The target was the acetyl-CoA carboxylase biotin carboxyl carrier protein subunit from Actinomycetes.

Target sequence: MSSTLQAVTSDIPALVQEVMAEKGRRVSEGDILLILEAMKMEIPVFAETDGYVAEVHVGAGDLVREEQTVITLAT

Starting nanobody, numbered sequentially along the chain: EVQLVESGGGVVQPGGSLRLSCVASRIGYRIRTAAWYRQTPGNQRDWLATINKDGRTHYADSVKGRFTVSRDNAKNTVYLQMNSLRPEDTALYYCRDLRNGYWGQGTLVTVSS

Structure prediction before any mutation:
């Protein structure tokens, strides 16, 4: 009966380069959820555990703030 | 603590190929999700490629089509096949176990004419 929602956040201000996560899809530990760009570097954001994507809060081209939630996972 | 150990670096001409290997230092430690990074002096480590425990892969745009990450679970080894190497690929290459965050010592790749 228990499902835990986990916020996946950006550690730094960044541009969303690409979003791989899709609402309702299963993810495995280590899957790339999205790729951020900052300081001309690609920064992958990974699923830390198996689960499902509950929400996708951002799209390619969006600017995100430090500690902004970008994905919500149900684990 | 488990250290990942990289090998396979060396000197190669532009257009050449190298295959890097990454193994765990401790018998019985299973590499789950691994990523390759590289670093030039004075810069942060750049992410290149990731392979998860099920074999799914992702690549940075800068290396798509030239680099291939793979794994052999029977040998508990992760590989990075690097093709069409260019001088800008010169760097210290690291593999990292993303679950525990440990870094290896790196293996130097030098691409020069």
């Amino acid at each position: 009966m228990s499902s835990t929602l986990q916020a996946v956040t950006s550690d730094i201000p960044a541009l969303v380069q690409e979003v791989m996560a899709e609402k309702g899809r299963r993810v495995s530990e280590g899957d790339i959820l999205l790729i951020l760009e900052a300081m001309k570097m690609e920064i992958p954001v990974f699923a830390e555990t198996d689960g499902y994507v509950a929400e996708v809060h951002v799209g390619a081209g969006d600017l995100v703030r430090e500690e902004q939630t970008v994905i919500t996972l149900a684990t | 603590e488990v250290q990942l150990v990289e090998s396979g670096g060396g000197v190669v001409q532009p257009g050449g190929s190298l295959r890097l290997s990454c193994v765990a230092s401790r018998i019985g430690y299973r590499i789950r999700t691994a990523a390759w990074y590289r670093q030039t002096p004075g810069n942060q480590r750049d992410w290149l490629a990731t392979i998860n425990k099920d074999g799914r892969t992702h690549y940075a745009d800068s290396v798509k089509g030239r680099f291939t990450v793979s794994r052999d679970n029977a040998k508990n080894t992760v590989y990075l096949q690097m093709n069409s190497l260019r001088p800008e690929d010169t760097a210290l290459y690291y593999c990292r176990d993303l679950r525990n965050g440990y870094w290896g010592q790196g293996t130097l790749v030098t691409v020069s004419s």

All structures and binding effects described here were predicted by computation, not measured in a laboratory.

## Design 1: Leu98→Gly, Arg99→His

In the binder's CDR3, Leu98 rested against target Phe46, and Arg99 formed a salt bridge with target Glu29. With both replaced, the design was predicted to bind more weakly, and the starting nanobody remained the baseline. No reliable binding arrangement emerged. Glycine offers no side chain to pack and histidine is mostly uncharged, so either mutation could have been responsible.

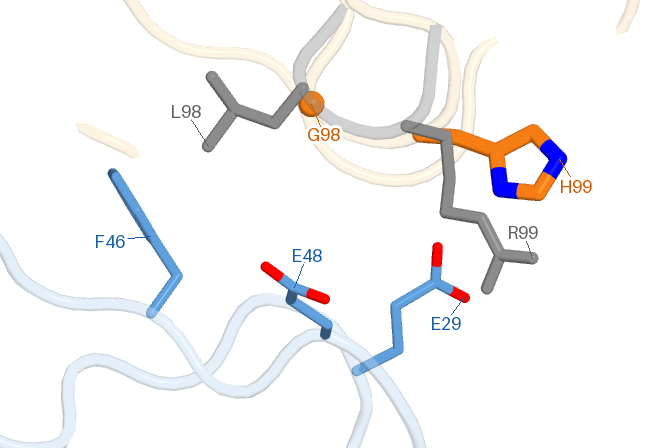
Leu98→Gly and Arg99→His on the baseline pose near target Glu29, Phe46 and Glu48, with old side chains gray, new ones orange and target residues blue. Here and below, any dashes link polar atoms that lie close in one sampled model; some don't hold up in repeat predictions, and the text doesn't count them.

## Design 2: Arg32→Tyr, Arg56→Tyr

Binder Arg32 in CDR1 and Arg56 in CDR2 made salt bridges with target Glu29 and Asp31, respectively. The double mutation was computed to be unfavorable and was dropped. Its position on the target was uncertain, plausibly because two positive charges had been removed opposite an acidic loop.

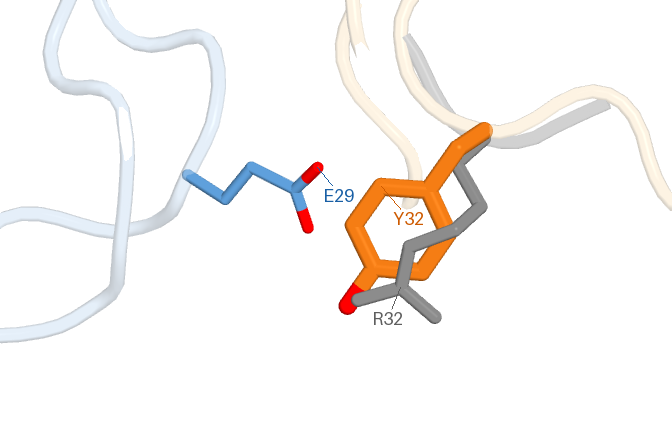
Arg32→Tyr, overlaid on the baseline pose, with target Glu29.

## Design 3: His58→Tyr, Leu98→Ile

His58 in CDR2 lay against target Ile32, and Leu98 against target Phe46. The modelled interaction got stronger, making this design the baseline. Tyr58 packed against target Asp31 and Ile32 and hydrogen-bonded to Asp31 and the Ile32 backbone, while Ile98 preserved the Phe46 contact. The tyrosine's longer reach was a likely explanation, although the mutations were not tested separately.

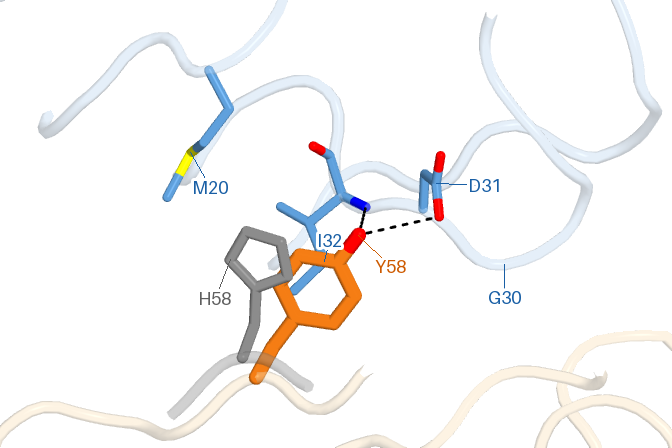
His58→Tyr with target Met20, Gly30, Asp31 and Ile32.

## Design 4: Asp54→Pro, Ile98→Asn

Asp54 in CDR2 hydrogen-bonded to target Ser28, and Ile98 touched target Phe46. This pair came out behind in the prediction and was not kept. The complex could not be modelled with confidence. Proline may have distorted the loop, and polar asparagine probably made a poor partner for a phenyl ring.

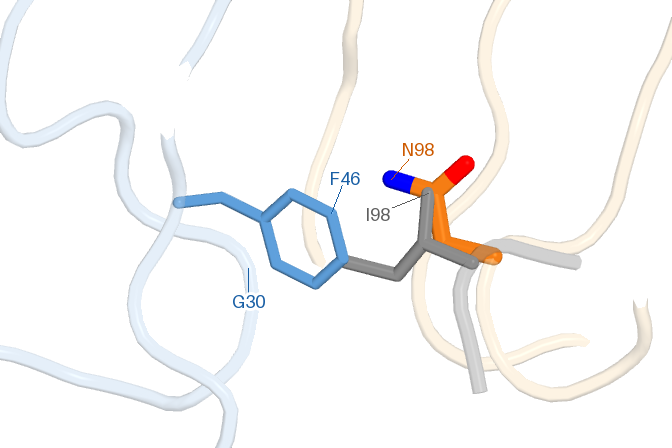
Ile98→Asn with target Gly30 and Phe46.

## Design 5: Thr33→Arg, Tyr58→Phe

Thr33 in CDR1 sat against target Gly30, while Tyr58 contacted target Asp31 and Ile32. The mutations were predicted to destabilize the complex greatly and were discarded. No dependable pose was found. Arginine may have been too large so close to the target backbone, and phenylalanine lacks the hydroxyl that lets tyrosine hydrogen-bond.

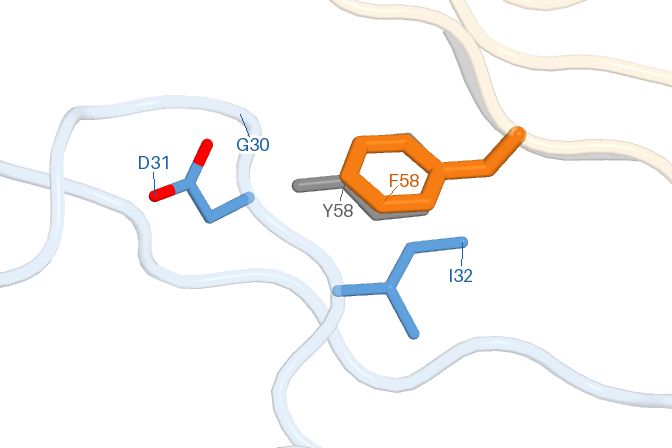
Tyr58→Phe, overlaid on the baseline pose, with target Gly30, Asp31 and Ile32.

## Design 6: Thr33→Tyr, Asp54→Thr

These mutations replaced the binder's Thr33, beside target Gly30, and Asp54, which hydrogen-bonded to target Ser28. Predicted binding was far weaker, so the baseline stood. The binding geometry was unresolved. Crowding by another bulky residue at position 33 was plausible, but a cost from losing Asp54 could not be excluded.

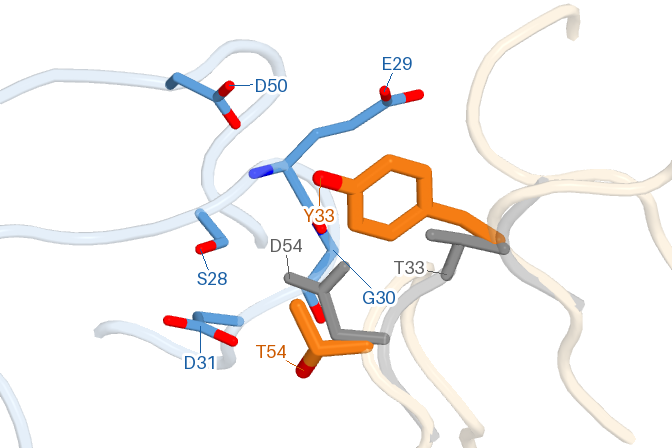
Thr33→Tyr and Asp54→Thr, overlaid on the baseline pose, with target Ser28, Glu29, Gly30, Asp31 and Asp50.

## Design 7: Tyr29→Phe, Arg99→Lys

Binder Tyr29 in CDR1 had no persistent contact with the target, whereas Arg99 made a salt bridge with target Glu29. The design was predicted to bind more tightly and became the baseline. Phe29 also made no lasting contact, and Lys99 lay against Glu29 without the salt bridge. These contacts did not explain the gain.

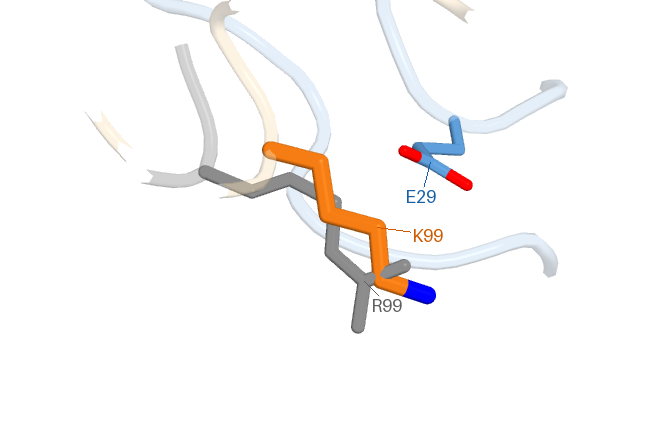
Arg99→Lys with target Glu29.

## Design 8: Arg32→Leu, Arg56→Met

The binder's Arg32 and Arg56 still paired with target Glu29 and Asp31. Their replacement was computed to be highly unfavorable and was not retained. As with the tyrosines in design 2, no convincing pose resulted, suggesting that at least one of these charges mattered.

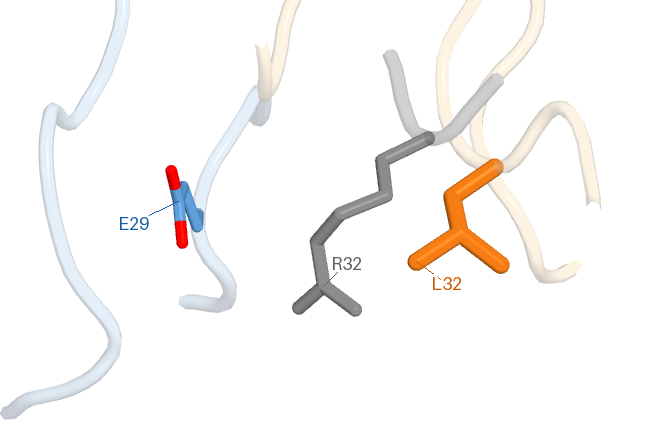
Arg32→Leu with target Glu29.

## Design 9: Lys53→His

Lys53 in CDR2 formed a salt bridge with target Asp50. The modelled interaction got weaker with histidine, and lysine was kept. His53 only grazed target Ser28 and Glu29, and neighboring Asp54 lost its hydrogen bond to Ser28. The shorter, largely neutral side chain apparently could not replace the ion pair.

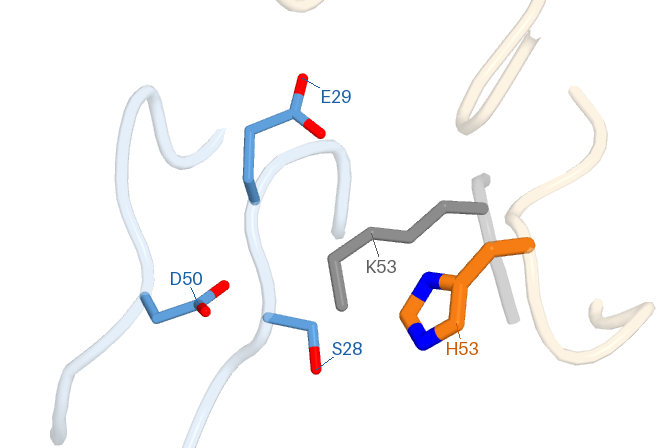
Lys53→His with target Ser28, Glu29 and Asp50.

## Design 10: Arg56→Ser, Ile98→Ala

Binder Arg56 paired with target Asp31, and Ile98 packed against target Phe46. The design came out far behind in the prediction and was set aside. It could not be placed reliably on the target, perhaps because the two small residues gave up both a salt bridge and hydrophobic packing.

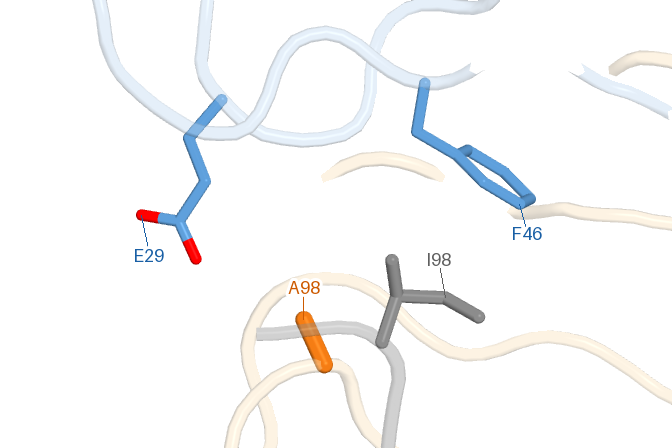
Ile98→Ala, overlaid on the baseline pose, with target Glu29 and Phe46.

## Design 11: Thr33→Ser, Ile98→Leu

Thr33 touched target Gly30 and hydrogen-bonded to the backbone of target Glu29; Ile98 met target Phe46. The mutations were predicted to stabilize the complex, and both entered the baseline. Ser33 hydrogen-bonded to and packed against Glu29, while the restored Leu98 kept the Phe46 contact. Binder Asn52 gained packing against target Asp31, and Lys53 gained packing and a backbone-to-backbone hydrogen bond with Glu29. Removing threonine's methyl group may have let the loops settle closer, though leucine could also have contributed.

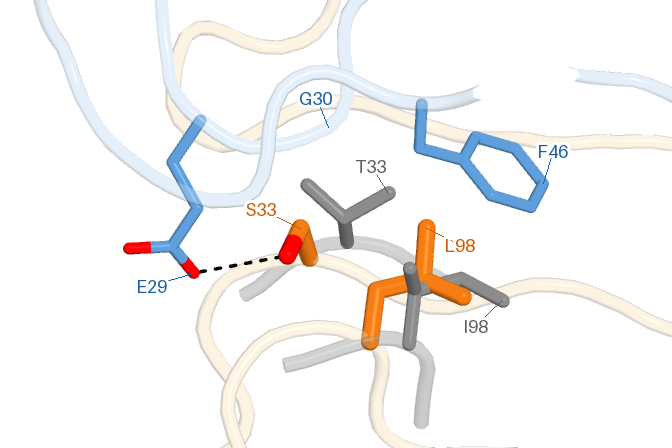
Thr33→Ser and Ile98→Leu with target Glu29, Gly30 and Phe46.

## Design 12: Ser33→Ala, Lys53→His

Binder Ser33 and Lys53 both hydrogen-bonded to target Glu29, and Lys53 also made the salt bridge with target Asp50. Binding was predicted to be weaker, leaving the baseline unchanged. Ala33 touched Glu29 without a hydrogen bond. His53 kept the backbone bond and packed against target Ser28 and Glu29, but offered Asp50 only a hydrogen bond. As in design 9, the lost charge probably mattered, and the missing hydroxyl may have added to the cost.

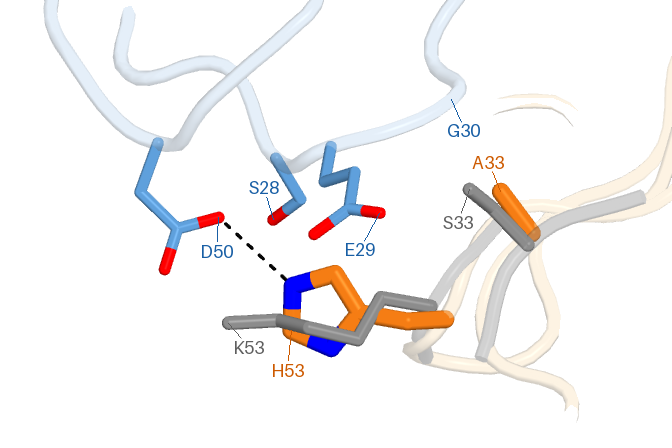
Ser33→Ala and Lys53→His with target Ser28, Glu29, Gly30 and Asp50.

## Design 13: Tyr58→Arg, Leu98→Phe

Tyr58 hydrogen-bonded to target Asp31 and covered target Ile32, while Leu98 lay against target Phe46. The modelled interaction got much weaker, and neither mutation was kept. The pose was indeterminate. Flexible arginine may have packed less well than tyrosine, or phenylalanine may have been too bulky at position 98.

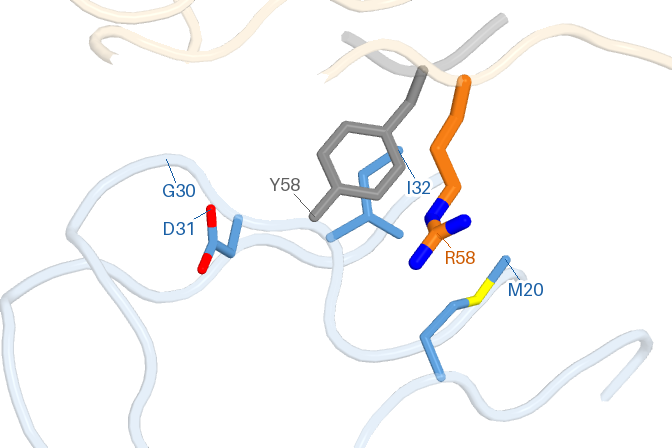
Tyr58→Arg with target Met20, Gly30, Asp31 and Ile32.

## Design 14: Tyr58→Asp, Leu98→Gly

The same binder residues, Tyr58 at target Asp31 and Ile32 and Leu98 at target Phe46, were replaced with smaller ones. The prediction put this design far behind, and it was dropped. No trustworthy complex emerged. Asp58 would probably have repelled Asp31, and glycine would have left Phe46 less covered.

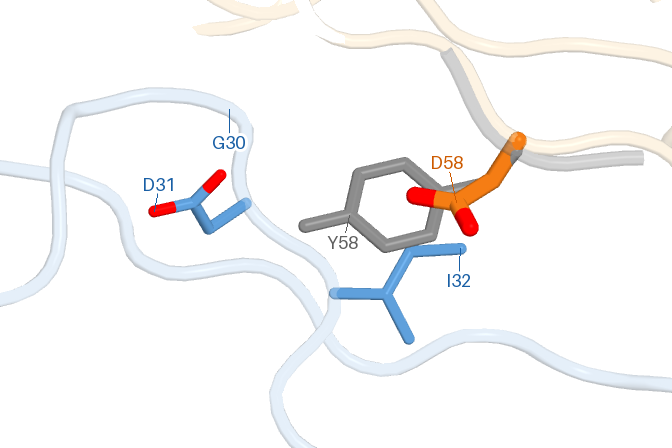
Tyr58→Asp with target Gly30, Asp31 and Ile32.

## Design 15: Asn52→Ser

Asn52 in CDR2 packed against target Gly30 and Asp31 and hydrogen-bonded to Asp31. Serine was computed to be favorable and joined the baseline. It retained all these contacts. Binder Arg56 gained packing against Asp31, and Asp54 exchanged its earlier hydrogen bond to target Ser28 for a backbone bond and packing. Binder Asp46 and Thr50 lost contact with target Met41 and Phe46, respectively. The smaller side chain seemed to let CDR2 fit the acidic loop more snugly.

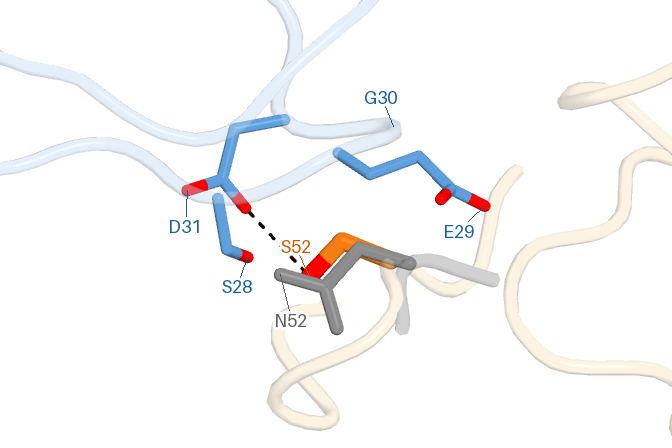
Asn52→Ser with target Ser28, Glu29, Gly30 and Asp31.

## Design 16: Ser52→Asn, Tyr58→Leu

Binder Ser52 and Tyr58 both hydrogen-bonded to target Asp31, and they packed against target Gly30 and Ile32, respectively. The design was predicted to bind much more weakly and was not adopted. Asn52 matched serine's contacts, but Leu58 touched only Ile32. Binder Asp54 and Thr50 reverted to their earlier contacts, and Asp61 lost a backbone hydrogen bond to target Glu42. Since asparagine alone had made a smaller difference, losing tyrosine's hold on Asp31 probably deepened the decline.

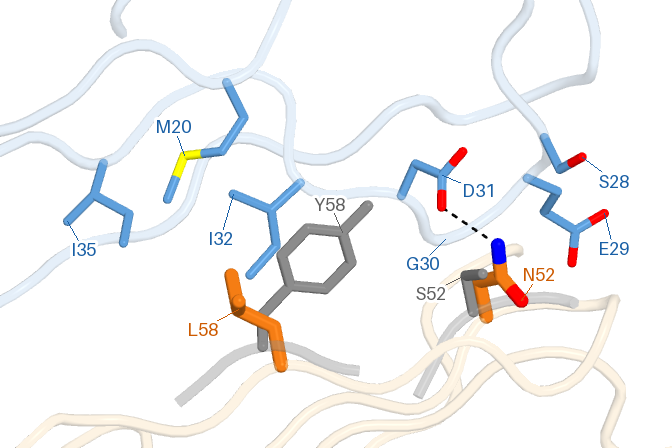
Ser52→Asn and Tyr58→Leu with target Met20, Ser28, Glu29, Gly30, Asp31, Ile32 and Ile35.

## Design 17: Asp54→Tyr, Leu98→Tyr

Binder Asp54 packed against target Ser28 with a backbone hydrogen bond, and Leu98 contacted target Phe46. The two tyrosines were predicted to destabilize the complex severely and were not kept. No clear binding mode was obtained; either ring may have crowded its site.

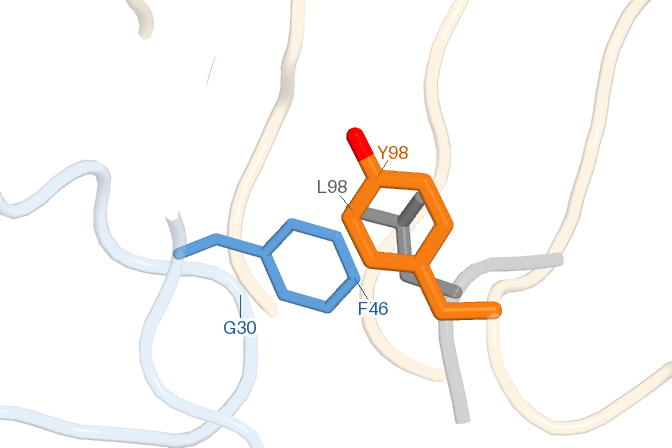
Leu98→Tyr, overlaid on the baseline pose, with target Gly30 and Phe46.

## What the predictions favored

Design 15 was the best overall, with a confidently modelled interface and far tighter predicted binding than the starting nanobody. It carried Tyr29→Phe, Thr33→Ser, Asn52→Ser, His58→Tyr and Arg99→Lys.

Final sequence: EVQLVESGGGVVQPGGSLRLSCVASRIGFRIRSAAWYRQTPGNQRDWLATISKDGRTYYADSVKGRFTVSRDNAKNTVYLQMNSLRPEDTALYYCRDLKNGYWGQGTLVTVSS

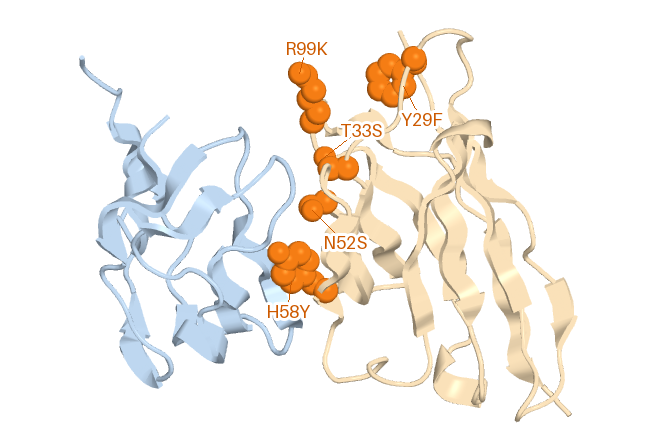
The final complex, with the target pale blue, the binder pale orange and side chains that differ from the start as orange spheres.

The predictions favored small hydroxyl-bearing residues, binder Ser33 and Ser52, against the target's Glu29–Asp31 loop, with Asp54 beside target Ser28. They also favored positive charge facing the acidic surface: Lys53 at Asp50, Arg56 at Asp31 and Lys99 near Glu29. Binder Arg32 was retained, although its salt bridge was absent from the final model. Position 58 did best with tyrosine, which both hydrogen-bonded to target Asp31 and packed against Ile32, and position 98 with leucine or isoleucine against target Phe46. In the unmutated framework, Trp47 covered target Ile32, Ile35 and Pro44, and Gln44 touched target Met41.

Most mutations were tested in pairs, so individual penalties remained uncertain. With that limit, the predictions argued against bulky residues at binder position 33, removing the positive charges at 53 and 56, replacing Asp54 or Tyr58, and placing tiny, polar or aromatic side chains at 98.